# Reading a nanobody interface on a bacterial RES domain protein

The surface this nanobody covers is made mostly of loops, bordered by short stretches of helix and strand. It belongs to a bacterial RES domain-containing protein, and it offers a mixture of nonpolar side chains, histidines, arginines and exposed backbone.

Target sequence: MPRLWRISNHADLTGRGGLRAGGRWHSRGHPVVYTTQHPAAALLEALVHLELDGSERLPRRFRLLEIEAPDALPTGSLRAASLARNWRDDEQRTRALGDAWLRAGRSALLFVPSAIVPRTRNCLLNPLHGDAARLRIVSAVRYPFDARLFR

Starting nanobody: DVQLVESGGGLVQAGGSLRLSCAASGFTVDDYIMYWGRQAPGKGREWVSGIAAGRNYTAYASSVKGRFTISRDNAKNTLYLQMNNLKPEDTALYYCARANFGGGRGTAYAYWGQGTQVTVSS

Structure prediction before any mutation:
């Protein structure tokens, strides 16, 4: 099982943000945590969110979370080949797929294609699924953004 | 100290019902994601149901959806699992757990109770 990575203001896996806002793979009201398979991908996801939000606040409290999952933990997967060619542009459809996975309770983890980084997967975490309790945050380091990222 | 004490298990005929209780102390149940899990003889632990903190937003394993209902009573600080239409394959040790996802780096993401036995006969 690869390590999972997330850049976040909070070092927790509660998924409370999903209760307040929807995402590409879930409707508002679901506790969900979005993670990546590499810290560089986590940075790209964070940068996209900052740019889309229009925020001028520097993310001084951001942490790079390193998350460990047991090798034998059951997981789900949505492969890009099983999705329509325009899936990146059809958030209603990707949201419906994620919501179905959340409602079905089949796994705590779901691997999905990244919309931002080709040939790369992200991983959704359902904290209501009890297998989520087998994950741990193994490091949570401060992540000061390099000024060159904003040039 | 955090403690979780399950009760309400027993022997029941297939098609019957049971209500399990999980009395919590040392914390407020409504503040945490709570789970029910089970372990059948000779098998690994299986998640059964979860309930969100502060809300009645719930999730169920496919094997129990439509038959089991998770709930809590905040006045009694107690988590419940109502089990209807029980089947022999529901026979297991049932336990509740509190998710411990907040507070940063750590080695444990849940506190578990000791369990209550449910046996469903044909």
């Amino acid at each position: 099982m690869p390590r999972l990575w997330r850049i976040s203001n909070h070092a927790d896996l509660t998924g409370r943000g999903g209760l307040r806002a929807g995402g590409r793979w879930h409707s508002r009201g679901h506790p969900v945590v979005y993670t990546t398979q590499h810290p560089a991908a986590a940075l790209l996801e964070a940068l996209v969110h900052l740019e889309l939000d229009g925020s001028e606040r520097l993310p001084r409290r951001f942490r790079l979370l390193e998350i460990e999952a047991p090798d034998a933990l059951p997981t789900g997967s949505l492969r890009a080949a099983s999705l329509a060619r325009n899936w990146r542009d059809d958030e209603q459809r990707t949201r419906a797929l994620g919501d179905a996975w959340l409602r079905a309770g089949r796994s705590a983890l779901l691997f999905v294609p990244s919309a931002i980084v080709p040939r790369t997967r992200n991983c959704l975490l359902n904290p209501l699924h009890g297998d989520a309790a087998r994950l741990r945050i193994v490091s949570a380091v401060r992540y000061p953004f390099d000024a060159r990222l904003f040039r | 100290d955090v403690q979780l004490v399950e009760s309400g298990g027993g022997l029941v005929q297939a098609g019957g019902s049971l209500r399990l209780s999980c009395a919590a102390s040392g914390f407020t149940v409504d503040d945490y994601i709570m789970y029910w899990g089970r372990q059948a003889p000779g098998k690994g632990r299986e998640w059964v149901s979860g309930i969100a903190a502060g809300r009645n937003y719930t999730a169920y394993a496919s094997s129990v959806k439509g038959r089991f209902t998770i709930s809590r009573d905040n006045a009694k600080n107690t988590l419940y699992l109502q089990m209807n239409n029980l089947k022999p394959e529901d026979t297991a040790l049932y336990y509740c757990a509190r998710a411990n996802f907040g507070g940063g780096r750590g080695t444990a993401y849940a506190y578990w109770g000791q369990g209550t036995q449910v046996t469903v006969s044909s």

At the centre of the site lies the target loop from Pro127 to Gly130, flanked by Leu13 and Thr14, His30 and Pro31, and Ala132 and Ala133. Numbering runs sequentially along each chain, without an antibody scheme. Each mutant is compared with the parent sequence, meaning the best design so far. All structures here are computed, so every effect on binding is a prediction rather than a measurement.

## 1. Ile33Leu

Binder Ile33, in CDR1, rests against target Pro127 and Leu128. What happens when its isomer, leucine, takes over?

Result: The mutant ranks far worse, and no reliable binding pose emerges. Since both residues are hydrophobic, the position of the branch probably matters.

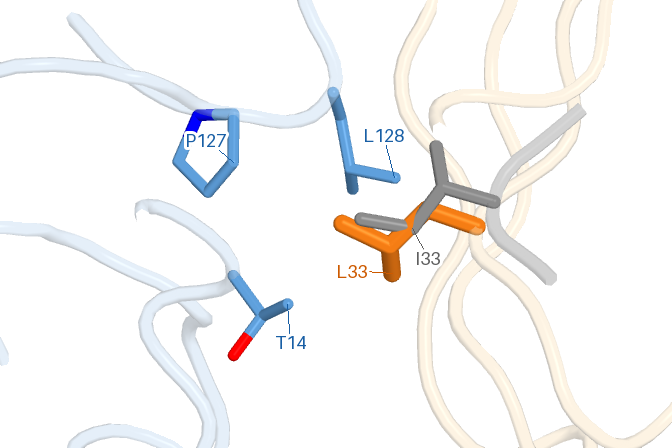
Ile33Leu, with the old side chain gray, the new one orange, and target Thr14, Pro127 and Leu128 blue. Each close-up shows one of several predicted models, with close polar atoms joined by dashes; a bond that most other predictions lack is treated as absent in the text.

## 2. Ile51Leu

Binder Ile51, in CDR2, only grazes target Leu128. How does the same exchange fare here?

Result: It is predicted to be advantageous and joins the parent sequence. Leu51 also just brushes Leu128, while binder Phe101 loses contact with target Thr14 and Ala133, and binder Gly104 loses its backbone hydrogen bond to target Ala11. These contacts do not explain the gain.

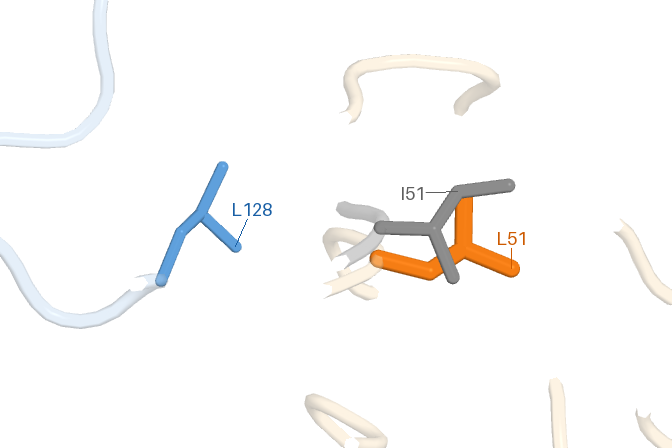
Ile51Leu beside target Leu128.

## 3. Tyr35His

Binder Tyr35, in CDR1, hydrogen-bonds to the backbone of target Pro127 and lies against Leu128, His129, Gly130 and Ala133. Can a smaller polar ring do that job?

Result: The mutation is predicted to be severely damaging, and the nanobody cannot be placed with confidence. Histidine can form hydrogen bonds, but may be too short to reach this backbone.

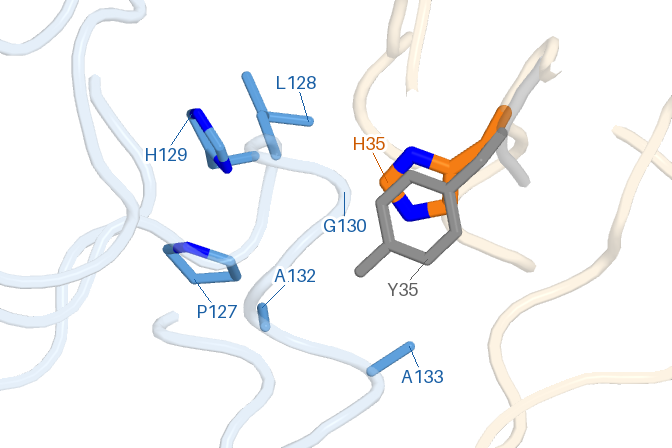
Tyr35His with target Pro127 to Gly130, Ala132 and Ala133.

## 4. Ala110Tyr

In CDR3, binder Ala110 scarcely reaches target Ala133. What does a much larger side chain bring?

Result: This mutant ranks far worse. Tyr110 does settle against Ala133, but binder Trp47 leaves target Gly105, and binder Tyr57 loses its hydrogen bond to target His30 and its contact with Leu128. The added bulk may shift the nanobody at the expense of contacts elsewhere.

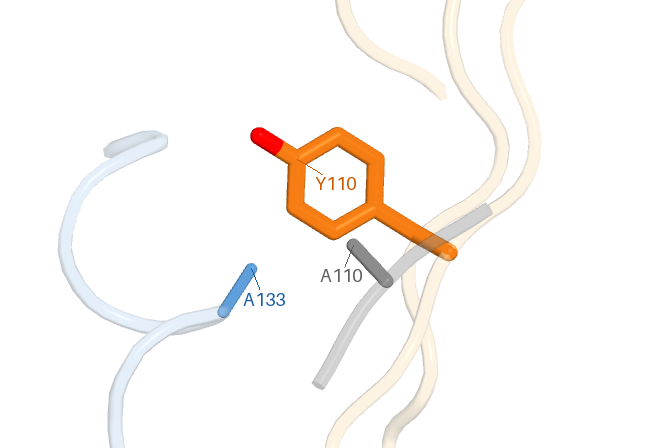
Ala110Tyr next to target Ala133.

## 5. Ala52Ser

Binder Ala52, in CDR2, sits against target Leu128. Does adding a hydroxyl matter?

Result: In this parent sequence, the change is predicted to be strongly damaging. Ser52 still touches Leu128, so the contacts offer no explanation. A hydroxyl beside a nonpolar group may carry a cost that depends on its surroundings.

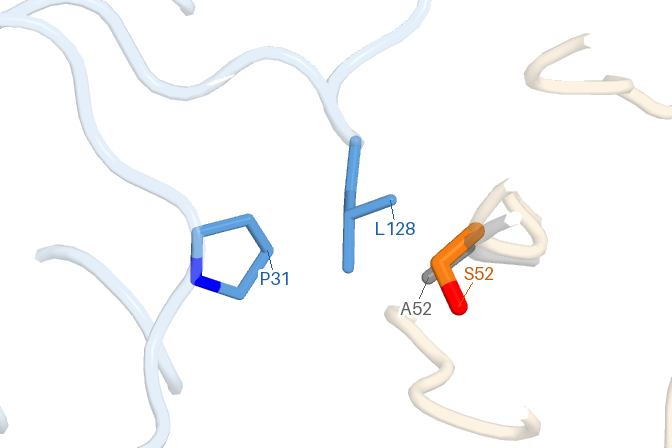
Ala52Ser near target Pro31 and Leu128.

## 6. Tyr57Met

Binder Tyr57, in CDR2, hydrogen-bonds to target His30 and leans on His30, Pro31 and Leu128. How does flexible methionine compare?

Result: It ranks worse. Met57 touches target Gly29 and His30 without the hydrogen bond, and binder Phe101 regains target Thr14. A flat, rigid ring plausibly suits this edge of the site better than a flexible chain.

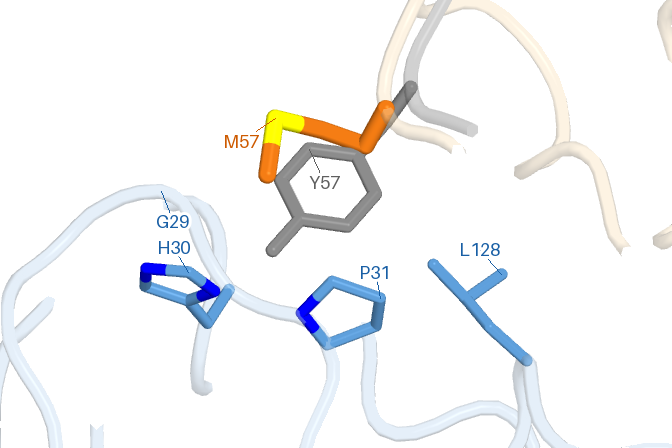
Tyr57Met with target Gly29, His30, Pro31 and Leu128.

## 7. Tyr35Arg

Binder Tyr35 bonds to the backbone of target Pro127 and covers the adjoining loop. Could arginine, a long hydrogen-bond donor, serve there?

Result: The mutant ranks far worse and yields no dependable pose. Arginine has the reach, but probably lacks the ring's fit, and its charge would be costly to bury.

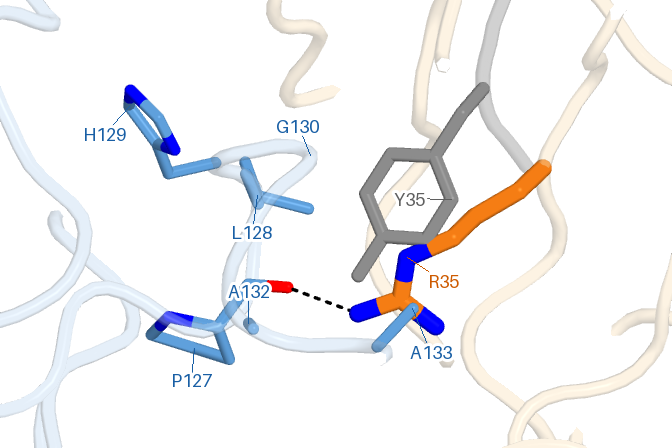
Tyr35Arg facing target Pro127 to Gly130, Ala132 and Ala133.

## 8. Phe101Leu

Binder Phe101, in CDR3, contacts target Leu13, Pro127 and Ala132. What follows from trading its ring for a smaller, branched side chain?

Result: The mutant ranks better and becomes the parent sequence. Leu101 keeps those partners and recovers contacts seen in the starting design: target Thr14, Ala133 and a backbone-to-backbone hydrogen bond with Leu13. Leucine may let the two backbones approach more easily. Meanwhile, binder Tyr57 gives up its hydrogen bond to target His30 and its contacts with Pro31 and Leu128, suggesting that these are dispensable.

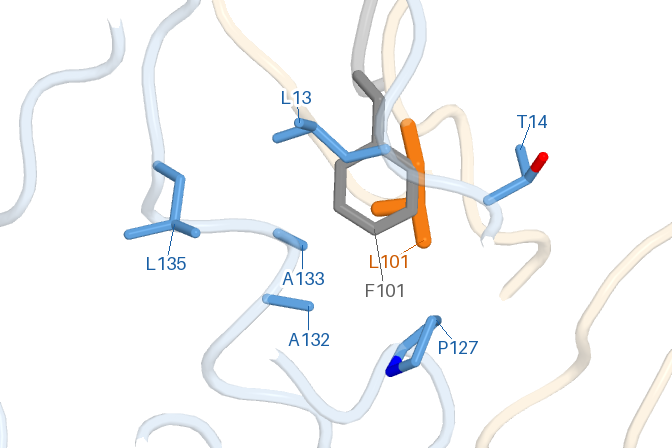
Phe101Leu among target Leu13, Thr14, Pro127, Ala132, Ala133 and Leu135.

## 9. Ala52Ser + Ala99Pro

Binder Ala52 now touches target Pro31 and Leu128, while binder Ala99, in CDR3, has no consistent target partner. What do serine and proline do together?

Result: The pair is predicted to be advantageous, and both mutations are carried forward. Ser52 keeps the same partners, and Pro99 lightly brushes target Ala133. Binder Leu101 loses target Pro127, and binder Tyr35 stops packing against target His129, though it hydrogen-bonds to that residue's backbone.

Proline may stiffen the base of CDR3. However, it is not tested alone, and serine alone ranks far worse in an earlier parent sequence, so neither can be given the credit.

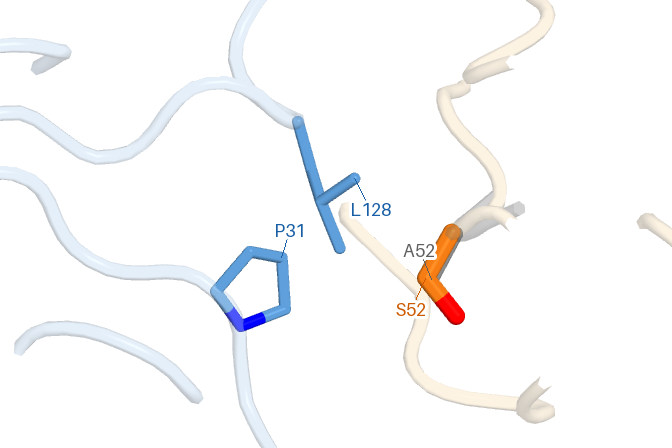
The Ala52Ser mutation of the pair, with target Pro31 and Leu128.

## 10. Thr107Ser

Binder Thr107, in CDR3, makes no lasting contact with the target. Does removing its methyl group change anything?

Result: The mutation is predicted to be tolerated, ranking about the same, and the parent sequence stays as it is. Ser107 also finds no regular partner, which probably accounts for the indifference.

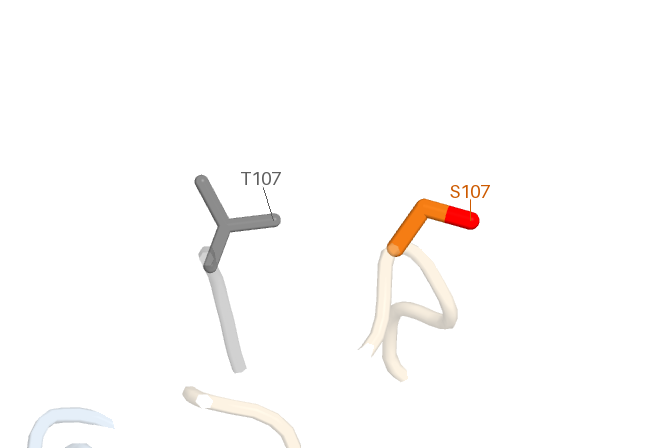
Thr107Ser, with the old binder laid onto the new pose and no target residue near enough to draw.

## 11. Tyr35Glu

Binder Tyr35 now hydrogen-bonds to the backbone of target Pro127 and His129 and rests on Leu128 and Gly130. How does a carboxylate fare in its place?

Result: Glutamate is predicted to be severely damaging, with no trustworthy pose. A likely reason is that it lacks the ring and, when charged, cannot donate a hydrogen bond to a backbone carbonyl.

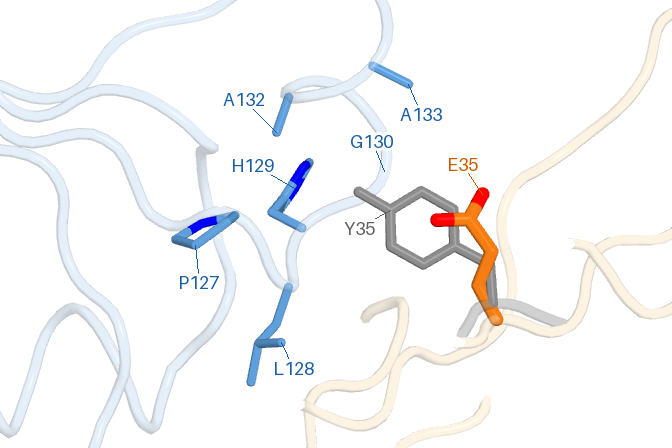
Tyr35Glu laid onto the earlier design's pose, with target Pro127 to Gly130, Ala132 and Ala133.

## 12. Tyr35Ala

Binder Tyr35 meets the target loop from Pro127 to Gly130 through both packing and hydrogen bonds. What if it is trimmed to a methyl group?

Result: The design ranks far worse. Ala35 has no persistent target contact, although binder Leu101 regains target Pro127. That recovery apparently cannot replace what tyrosine supplies.

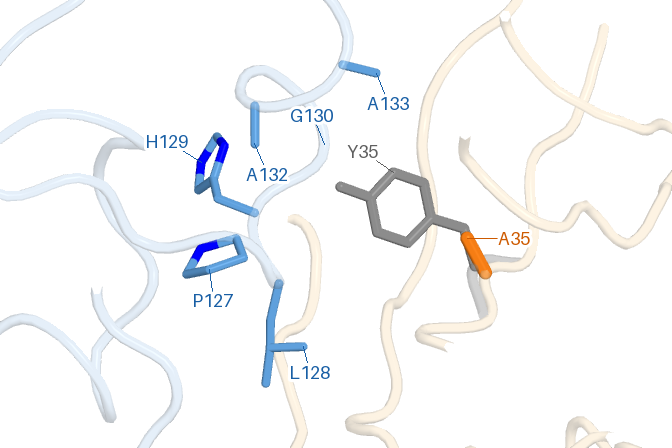
Tyr35Ala opposite target Pro127 to Gly130, Ala132 and Ala133.

## 13. Tyr57Arg

In the current parent sequence, binder Tyr57 lies against target Gly29 and His30. Does a positively charged side chain suit this spot?

Result: Arginine ranks far worse, and the complex has no well-defined arrangement. Loss of the aromatic ring may contribute, as with methionine, and nearby target Arg28 might repel the new charge.

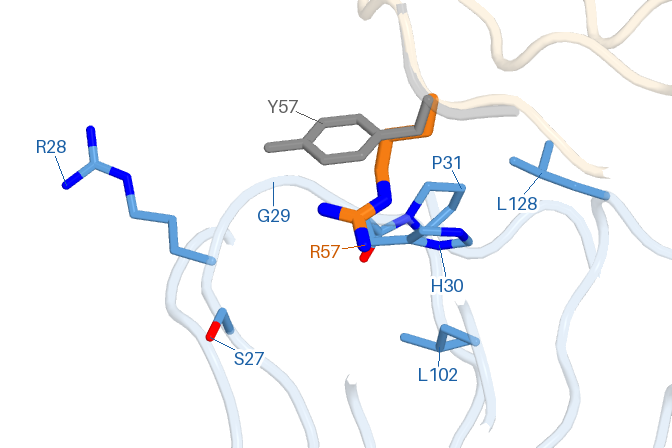
Tyr57Arg laid onto the earlier design's pose, with target residues including Arg28, Gly29, His30 and Pro31.

## 14. Asp31Trp

Binder Asp31, in CDR1, hydrogen-bonds through its backbone to target Arg16. What does a large indole do here?

Result: It is predicted to be tolerated, leaving the ranking essentially unchanged, and is not adopted. Trp31 holds no stable target contact, so the bond to Arg16 seems to contribute little.

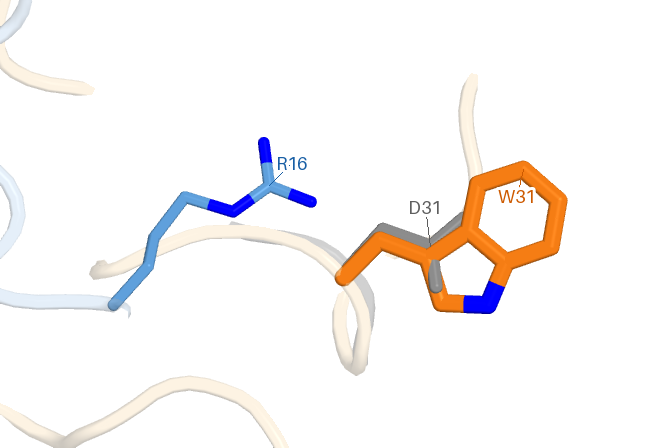
Asp31Trp with target Arg16.

## 15. Tyr35Leu

Binder Tyr35 combines backbone hydrogen bonds to target Pro127 and His129 with packing against Leu128 and Gly130. Is a purely hydrophobic side chain enough?

Result: Leucine is predicted to be strongly damaging. Leu35 touches only Leu128 and makes neither hydrogen bond. Binder Trp47, Pro99 and Leu101 gain packing with target Gly105, Ala133 and Pro127, respectively, while binder Ser52 loses target Leu128 and Leu101 loses target Thr14. The rearranged packing apparently cannot make up for tyrosine's ring and hydroxyl.

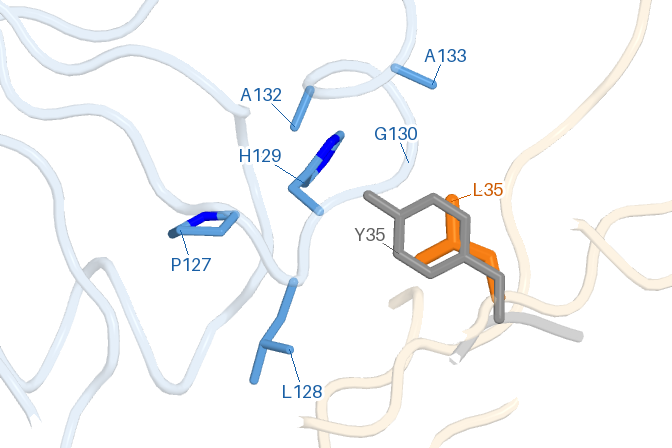
Tyr35Leu alongside target Pro127 to Gly130, Ala132 and Ala133.

## What does this target want from a binder?

The best design is mutant 9, which carries Ile51Leu + Ala52Ser + Ala99Pro + Phe101Leu. It ranks far better than the starting nanobody, and its interface is predicted with confidence.

Final sequence: DVQLVESGGGLVQAGGSLRLSCAASGFTVDDYIMYWGRQAPGKGREWVSGLSAGRNYTAYASSVKGRFTISRDNAKNTLYLQMNNLKPEDTALYYCARPNLGGGRGTAYAYWGQGTQVTVSS

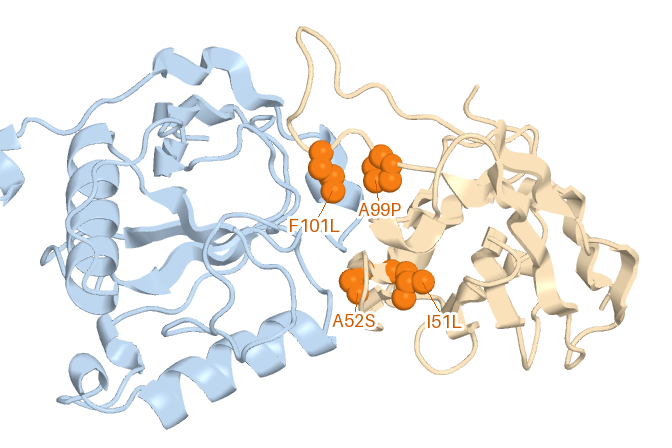
The whole final complex, with the target pale blue, the binder pale orange and the side chains that differ from the start as orange spheres.

The predictions favor a close fit around the target loop from Pro127 to Gly130. At binder position 35 they favor tyrosine, which both packs against the loop and hydrogen-bonds to its backbone. Beside it, they prefer isoleucine to leucine at 33. On the flanks, they favor aromatic tyrosine at binder position 57, against target Gly29 and His30, and leucine over phenylalanine at 101, where the backbone pairs with target Leu13.

Binder Leu51 and the Ser52 and Pro99 pair are also favored, for less clear reasons. Binder Trp47 and Ala59 touch the central loop, and Lys65 bonds to the backbone of target Arg103 and Ala104, but no mutant tests them. Binder positions 31 and 107 each accept the one substitution tried.

The predictions argue against smaller or charged residues at binder position 35, flexible chains at 57, tyrosine's bulk at 110, and assuming that serine at 52 helps on its own.